# Editing a minibinder against FliJ

The surface covered by the binder joined two distant parts of the target chain: the N-terminal loop with the first helical turns after it, and a long stretch of helix much later in the sequence. It offered a strip of nonpolar side chains, with charged and polar residues around it. The target was the flagellar protein FliJ from Desulfobulbaceae bacterium A2, and the binder was a three-helix design of 68 residues. All structures and binding effects described here were computed, and none was measured.

Target sequence: MKPFAMEPVLRYREQLENIAQQHLLQAMEQEAAAQARHDHLTTALATNYDALERLRREGTLVEQLLLFERHNEVLREALLLATSTLHEARDEVASRRKALLKTSQDKKVLEKLKHHQDLLYRRHLDRLERRQLDEIAVMRHHREH

Starting binder: MSRREARELRRQLFGLLSTDEAPPPQFRQMARKSEEAAREYEARGTPEGRRPARVYRAVARLLYRKAA

Predicted structure:
Amino acid sequence: MKPFAMEPVLRYREQLENIAQQHLLQAMEQEAAAQARHDHLTTALATNYDALERLRREGTLVEQLLLFERHNEVLREALLLATSTLHEARDEVASRRKALLKTSQDKKVLEKLKHHQDLLYRRHLDRLERRQLDEIAVMRHHREH
Amino acid sequence: MSRREARELRRQLFGLLSTDEAPPPQFRQMARKSEEAAREYEARGTPEGRRPARVYRAVARLLYRKAA
């Protein structure tokens, strides 16, 4: 095993990549939660609106209609906020993907250098082995003559 | 490695190491190991090791400067 001179820097870049991956996963979880809340409120608003229109057609107590109308207003306000939160979460995911790409690219620079070092070291060992075999062959020749 | 590959690698390494934050003793240790790696390439005497040796020596100079 050949020591790599910048192994501590490579390990550090691996740590940065792992942290960036964790941040991306956290952002994706936040986006999924924001998406689920947005979808829930969209469905709830549609259901409440349909119920309100049915009650208007069929007739009911004014108090009942006012309760559904107020709930509709609350859902609309919540949906506007949930839509804004969803857009922010999507932007954060995009930002974290870019950060992960940067840390991966930095790590690959060091991996490329380490690969070149390992390749040249392997060639060096092969040359040494060949030289030893040639030396043995020369000693056998001298002994026989 | 080609001349272009060595220049690109040196540039990329300098960018990375310039932003690194580590205790000065760690930079000095990496600098010494980088010089050792350069000397090993030079001792082998092969043409293929000349550019890697120059890259390692340049990196060692940067790391010593950051350790100062």
């Amino acid at each position: 095993m050949k020591p790599f001179a910048m192994e501590p820097v490579l390990r550090y870049r691996e740590q940065l990549e792992n942290i960036a991956q964790q941040h991306l996963l956290q952002a994706m979880e936040q986006e999924a939660a924001a998406q689920a809340r947005h979808d829930h409120l969209t469905t709830a608003l549609a259901t409440n609106y349909d119920a309100l229109e049915r009650l208007r057609r069929e007739g009911t107590l004014v108090e009942q209609l006012l309760l559904f109308e107020r709930h509709n207003e609350v859902l609309r306000e919540a949906l506007l906020l949930a839509t804004s939160t969803l857009h922010e979460a999507r932007d954060e995911v995009a930002s974290r993907r870019k950060a992960l790409l940067k840390t991966s690219q930095d790590k690959k620079v060091l991996e490329k250098l380490k690969h070149h070092q390992d390749l040249l070291y392997r060639r060096h060992l092969d040359r040494l082995e060949r030289r030893q075999l040639d030396e043995i062959a020369v000693m056998r020749h001298h002994r026989e003559h | 490695m080609s001349r272009r590959e060595a220049r690109e690698l040196r540039r990329q390494l300098f960018g990375l190491l310039s932003t690194d934050e580590a205790p000065p003793p760690q930079f000095r240790q990496m600098a010494r190991k980088s010089e050792e790696a350069a000397r090993e390439y030079e001792a082998r005497g092969t043409p293929e090791g000349r550019r890697p040796a120059r890259v390692y020596r340049a990196v060692a100079r940067l790391l010593y400067r950051k350790a100062a």

Each step edited the binder and compared the result with the reference, meaning the best design up to that point. The starting binder was the first reference.

## Contacts with the N-terminal segment and the long helix

Step 1, M30F, was predicted to impair binding severely. In the reference, binder M30 lay in helix 2 and packed against target V9, whereas the variant could not be placed on FliJ with confidence. Methionine is slender and can bend to fit a neighbor, while phenylalanine carries a broad, rigid ring. The ring may have been too bulky for this spot, although without a reliable pose that remained an inference.

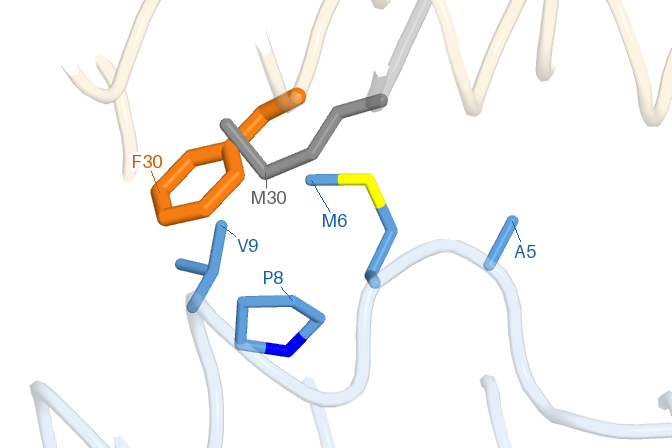
Binder edit M30F near target A5, M6, P8 and V9, with the old side chain in gray, the new one in orange and the target's residues in blue. Throughout, dashed lines are the polar contacts of just the one model drawn; a bond that most other predictions lack is treated as absent in the text.

Step 2 combined R44Q with V59E, and the pair was predicted to bind far worse. Binder R44, in helix 2, had packed against target Y121 and H124, close to the like charge of target K2. Binder V59, in helix 3, had rested on target M6. The variant gave no dependable model of the complex. Glutamine offered less reach than arginine, and glutamate put a charge where a nonpolar contact had been. Either could have been costly, and this step could not separate them.

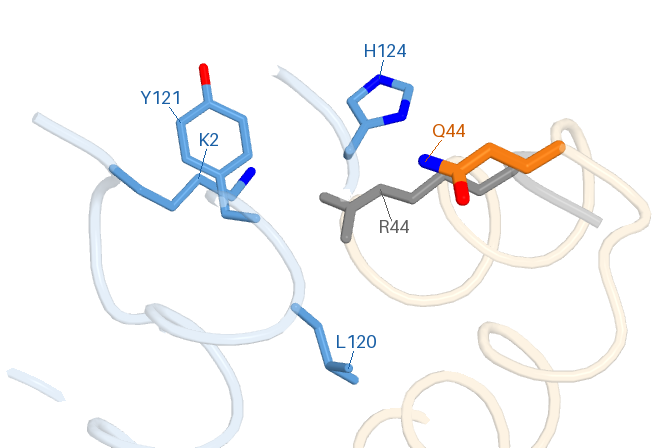
R44Q beside target K2, L120, Y121 and H124, with the variant laid onto the earlier design's pose.

For L16E, in step 3, the prediction was a large impairment of binding. Binder L16 extended from helix 1 to pack against target R13, D106 and L110, touching both parts of the surface. With glutamate there, the binder's position became uncertain. A carboxylate might in principle have paired with target R13, but it would also have faced the negative charge of target D106 and made a poor partner for target L110. The site appeared to need a nonpolar side chain despite its charged surroundings.

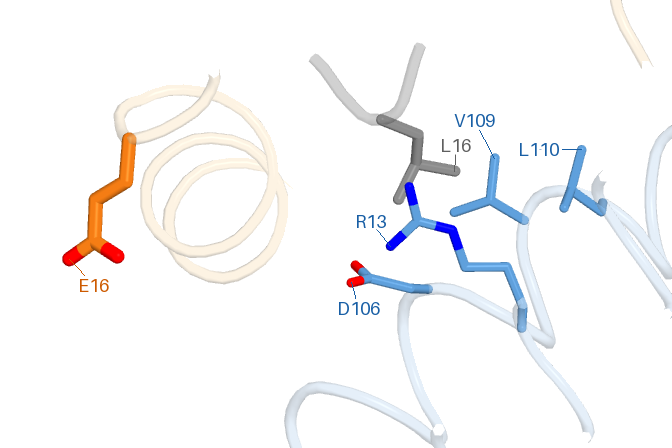
L16E among target R13, D106, V109 and L110, with the variant superposed on the earlier design's pose.

## The region around target H124 and R127

Step 4 introduced T46E, which was predicted to improve binding greatly. Binder T46, in the loop between helices 2 and 3, had only grazed target R127. Glutamate packed against that arginine, formed a salt bridge with it and made a hydrogen bond to target H124. Its greater length and negative charge probably let it use polar partners that threonine could scarcely reach. The design carrying T46E became the reference.

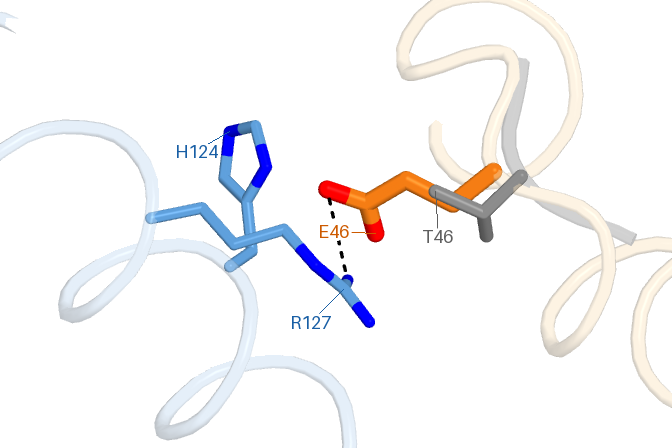
T46E next to target H124 and R127.

## Helix 1 and the nonpolar strip

L9F, tested in step 5, was predicted to bind worse. Binder L9, in helix 1, had packed against target L113. Phenylalanine kept that contact and added target K112, while binder E46 picked up packing against target H124. These contacts did not explain the decline. The ring may have fitted less comfortably than leucine, but in any case touching more of the target did not make a better design, and the edit was dropped.

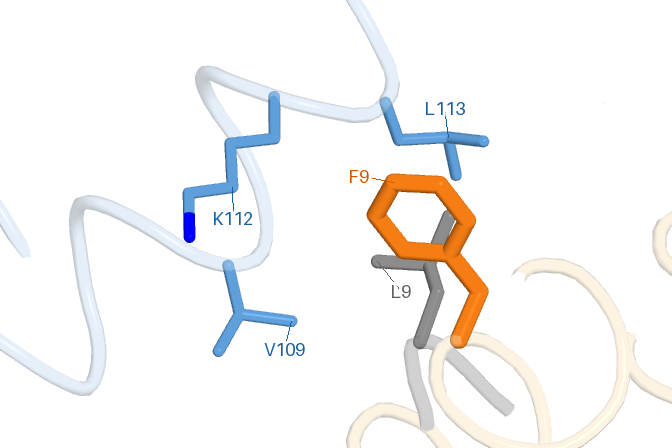
L9F beside target V109, K112 and L113.

Step 6 paired L16A with V59M and was predicted to impair binding heavily. In the reference, binder L16 packed against target R13, D106 and L110 and made a backbone hydrogen bond to that arginine, while binder V59 touched target M6. No trustworthy arrangement emerged for the variant. Alanine would have removed most of the leucine's packing surface, and methionine might have crowded the space that valine filled. The result agreed with a need for leucine's nonpolar bulk at position 16, but neither edit could be blamed alone.

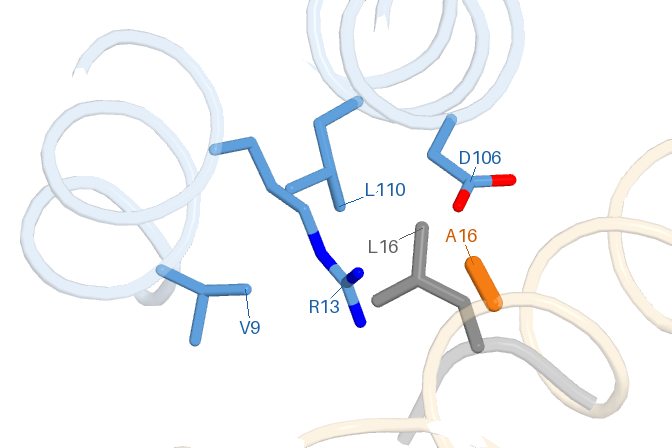
L16A with target V9, R13, D106 and L110.

## Side chains facing target H124 and R13

Step 7 tried R44Q by itself, and it was predicted to impair binding. Glutamine still packed against target H124 but lost the arginine's contact with target Y121, and binder E46 lost its hydrogen bond to target H124. Removing the positive charge near target K2 evidently did not make up for this, which suggested that arginine's long side chain was worth the possible repulsion. The milder outcome than in step 2 also hinted that V59E had done harm there, although the two steps had different references. R44 was retained.

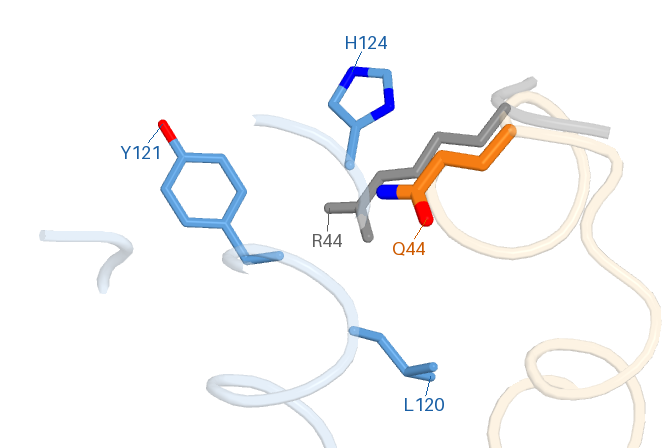
R44Q near target L120, Y121 and H124.

In step 8, D20N was predicted to improve binding. Binder D20, in the loop after helix 1, had formed a salt bridge with target R13. Asparagine gave that up and packed against target V9 and Y12 instead. Elsewhere, binder E46 gained packing against target H124, and binder L16 stopped packing against target R13. Asparagine is about the size of aspartate but uncharged, so it could plausibly settle against nonpolar surface at a lower cost in lost hydration. D20N joined T46E in the reference.

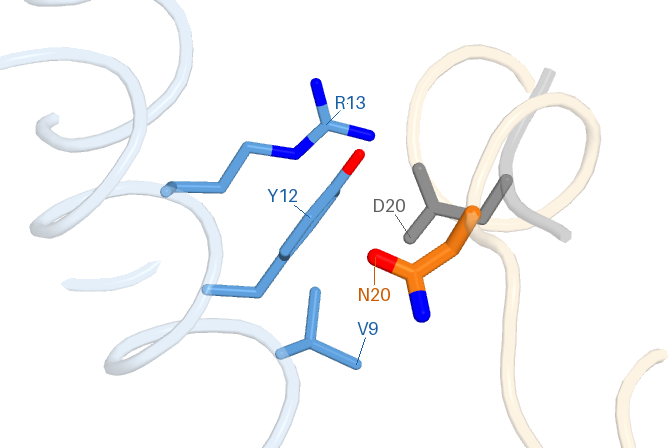
D20N alongside target V9, Y12 and R13.

## The region around target L120 and R123

The edits of step 9, S34A and E48D, were together predicted to bind much worse. Position 34, in binder helix 2, only brushed target A5 as either serine or alanine. Binder E48, in helix 3, had packed against target L120 and formed salt bridges with target R123 and R127, and aspartate kept only the bridge to R123. Binder P52 gained packing on target L120, but binder R44 no longer packed on target Y121, nor binder E46 on target H124. The shorter reach of aspartate was the likelier cause, though S34A could not be ruled out.

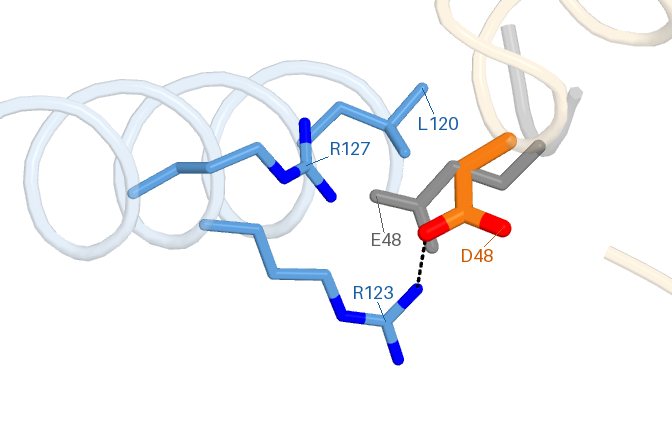
E48D facing target L120, R123 and R127.

Step 10 made the single edit E48S, with a large predicted impairment of binding. Serine lost the salt bridges to target R123 and R127 and hardly reached target L120. Nearby, binder E46 lost both its hydrogen bond and its packing with target H124, and binder R44 was no longer close to target K2. A small, neutral side chain apparently could not replace glutamate, whose loss seemed to unsettle neighboring contacts as well.

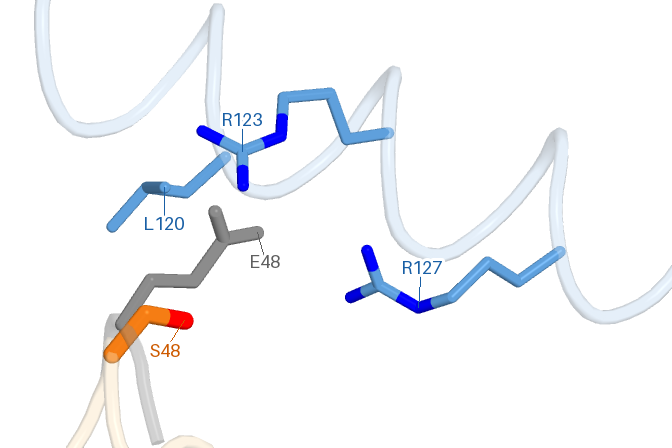
E48S with target L120, R123 and R127.

## Helices 1 and 2 against the N-terminal segment

T19E and E40M, applied together in step 11, were predicted to bind worse. Binder T19, at the end of helix 1, had made a hydrogen bond to target R13. Glutamate formed salt bridges with target R13 and K102 but also came near the like charge of target D106. In helix 2, binder E40 had paired with target K2, whereas methionine found no lasting partner. Binder L16 also lost its packing on target L110, and binder R44 was no longer near target K2. The new bridges apparently did not offset these changes, and neither edit was kept.

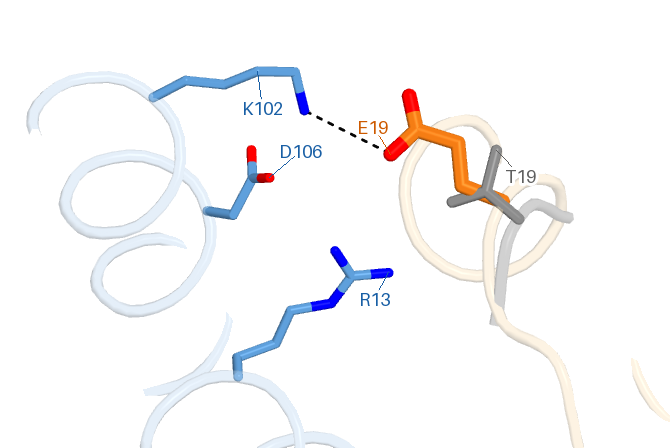
T19E near target R13, K102 and D106.

Step 12, L13D, was predicted to impair binding drastically. Binder L13, in helix 1, had nestled against target M6, V109 and L113, a wholly nonpolar group drawn from both parts of the surface. The aspartate variant had no reliable bound position. A short, charged side chain would have lost that packing and been partly shielded from water without a countercharge, which probably accounted for the result.

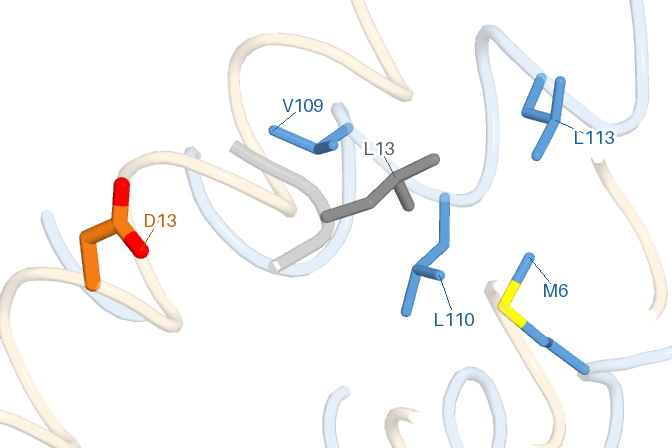
L13D among target M6, V109, L110 and L113, with the variant placed on the earlier design's pose.

## Helices 2 and 3 against the long helix

With E48Y in step 13, the design was predicted to bind far worse. Tyrosine preserved the packing against target L120 but could not make the salt bridges to target R123 and R127. Binder L16 regained packing on target R13, while packing was lost between binder L13 and target L113, binder R44 and target Y121, and binder E46 and target R127. Taken with the aspartate and serine variants, this suggested that position 48 needed length and negative charge together, which only glutamate had supplied.

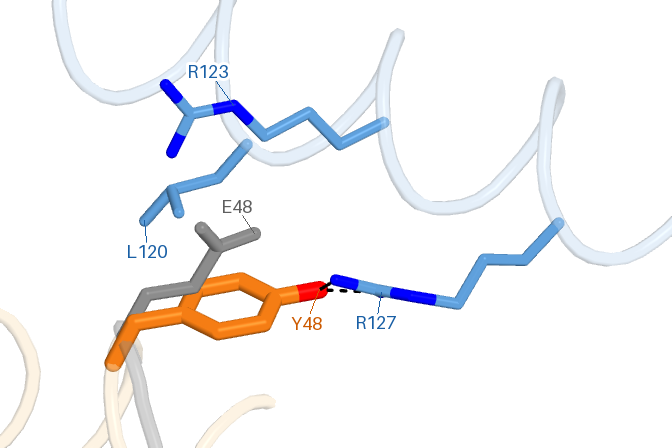
E48Y beside target L120, R123 and R127.

Step 14 brought together Y41L and P52K, for which the prediction was a severe impairment of binding. Binder Y41, in helix 2, had packed against target L120, and leucine held no consistent contact. Binder P52, in helix 3, had lightly touched target H116 and L120, while lysine lightly touched target L113 and H116. The binder shifted on the surface, so that its M1 lost target H116 and its R44 left target Y121 and K2. Removing the aromatic ring or replacing a compact proline with a long, charged chain could each have disturbed the fit, and their effects were not separated.

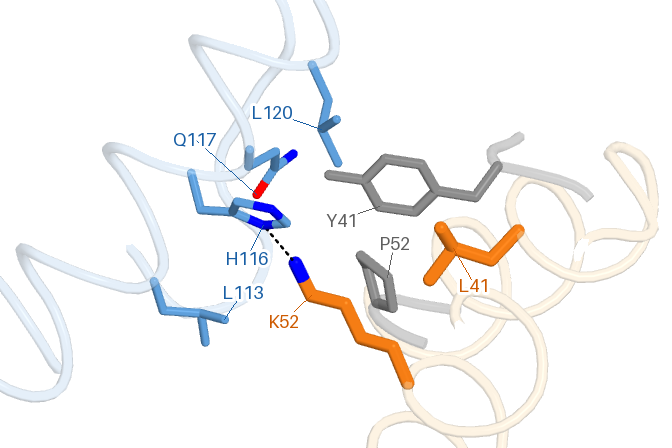
P52K and Y41L near target L113, H116, Q117 and L120.

## The surface from target A5 to R13

Step 15 combined N20H with K33M and was predicted to bind better. Histidine at binder position 20 packed against target V9 and Y12, as asparagine had. Methionine at binder position 33, in helix 2, packed against target A5, as lysine had. The unchanged partners left the gain unexplained. A ring might have lain better against the tyrosine, and an uncharged chain might have suited the alanine, but neither edit was tested alone. Both were carried into the reference.

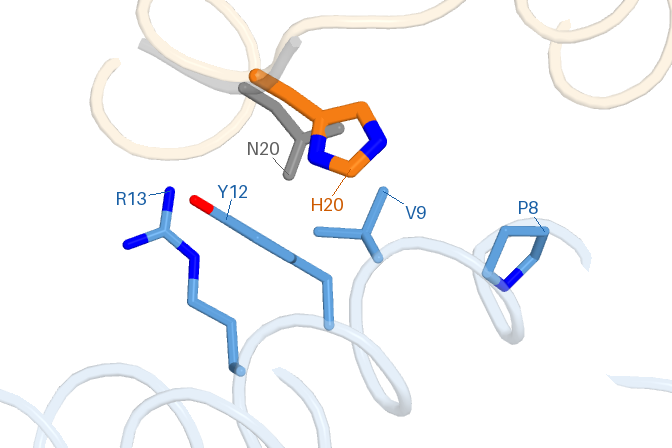
N20H with target P8, V9, Y12 and R13.

In step 16, T19E alone was predicted to leave binding essentially unchanged. The hydrogen bond from binder T19 to target R13 became a salt bridge, a trade that may be worth little where water competes for the charges. This made E40M the more likely source of the decline in step 11, although the reference had changed in between and the glutamate's contacts differed. Threonine stayed in place.

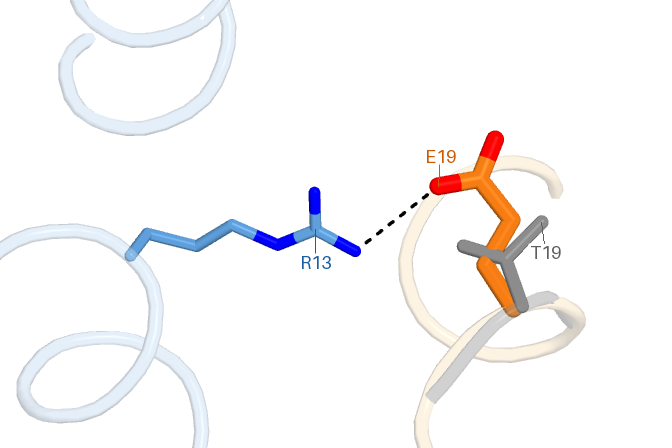
T19E next to target R13.

## The complex as a whole

The best design was the one from step 15, which differed from the start by T46E, D20H and K33M. It was predicted to bind far better than the starting binder, and its interface was modelled with confidence.

Final binder: MSRREARELRRQLFGLLSTHEAPPPQFRQMARMSEEAAREYEARGEPEGRRPARVYRAVARLLYRKAA

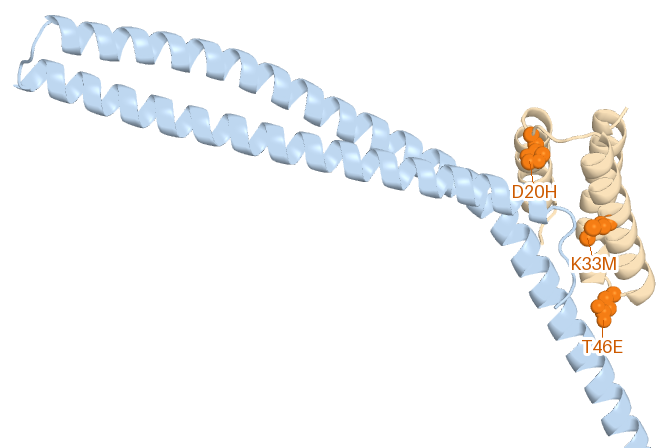
The whole final complex, with the target in pale blue, the binder in pale orange and the side chains that differ from the start as orange spheres.

## What FliJ asked of a binder

The predictions favored nonpolar side chains of the right shape along the central strip. Binder L13 and L16 covered target M6, V109, L110 and L113, with binder L9 on target L113 and binder M30 on target P8 and V9. Acidic replacements at positions 13 and 16, and phenylalanine at positions 9 and 30, were disfavored. Binder Y41 on target L120 and binder V59 on target M6 looked worth preserving, though they were only ever changed alongside other edits.

Farther along the long helix, the predictions favored glutamates at binder positions 46 and 48, reaching target H124, R127 and R123. Designs with a shorter or uncharged residue at either position fared much worse. Arginine was preferred to glutamine at binder position 44, where it packed against target Y121 and H124.

Along the N-terminal segment, the favored design had histidine at binder position 20 against target V9 and Y12, and methionine at position 33 against target A5, while keeping binder E40 paired with target K2. Salt bridges to target R13 brought no predicted advantage from position 19 or 20. Overall, the predictions favored long acidic side chains facing target R123 and R127, and disfavored both charge and extra ring bulk on the nonpolar strip.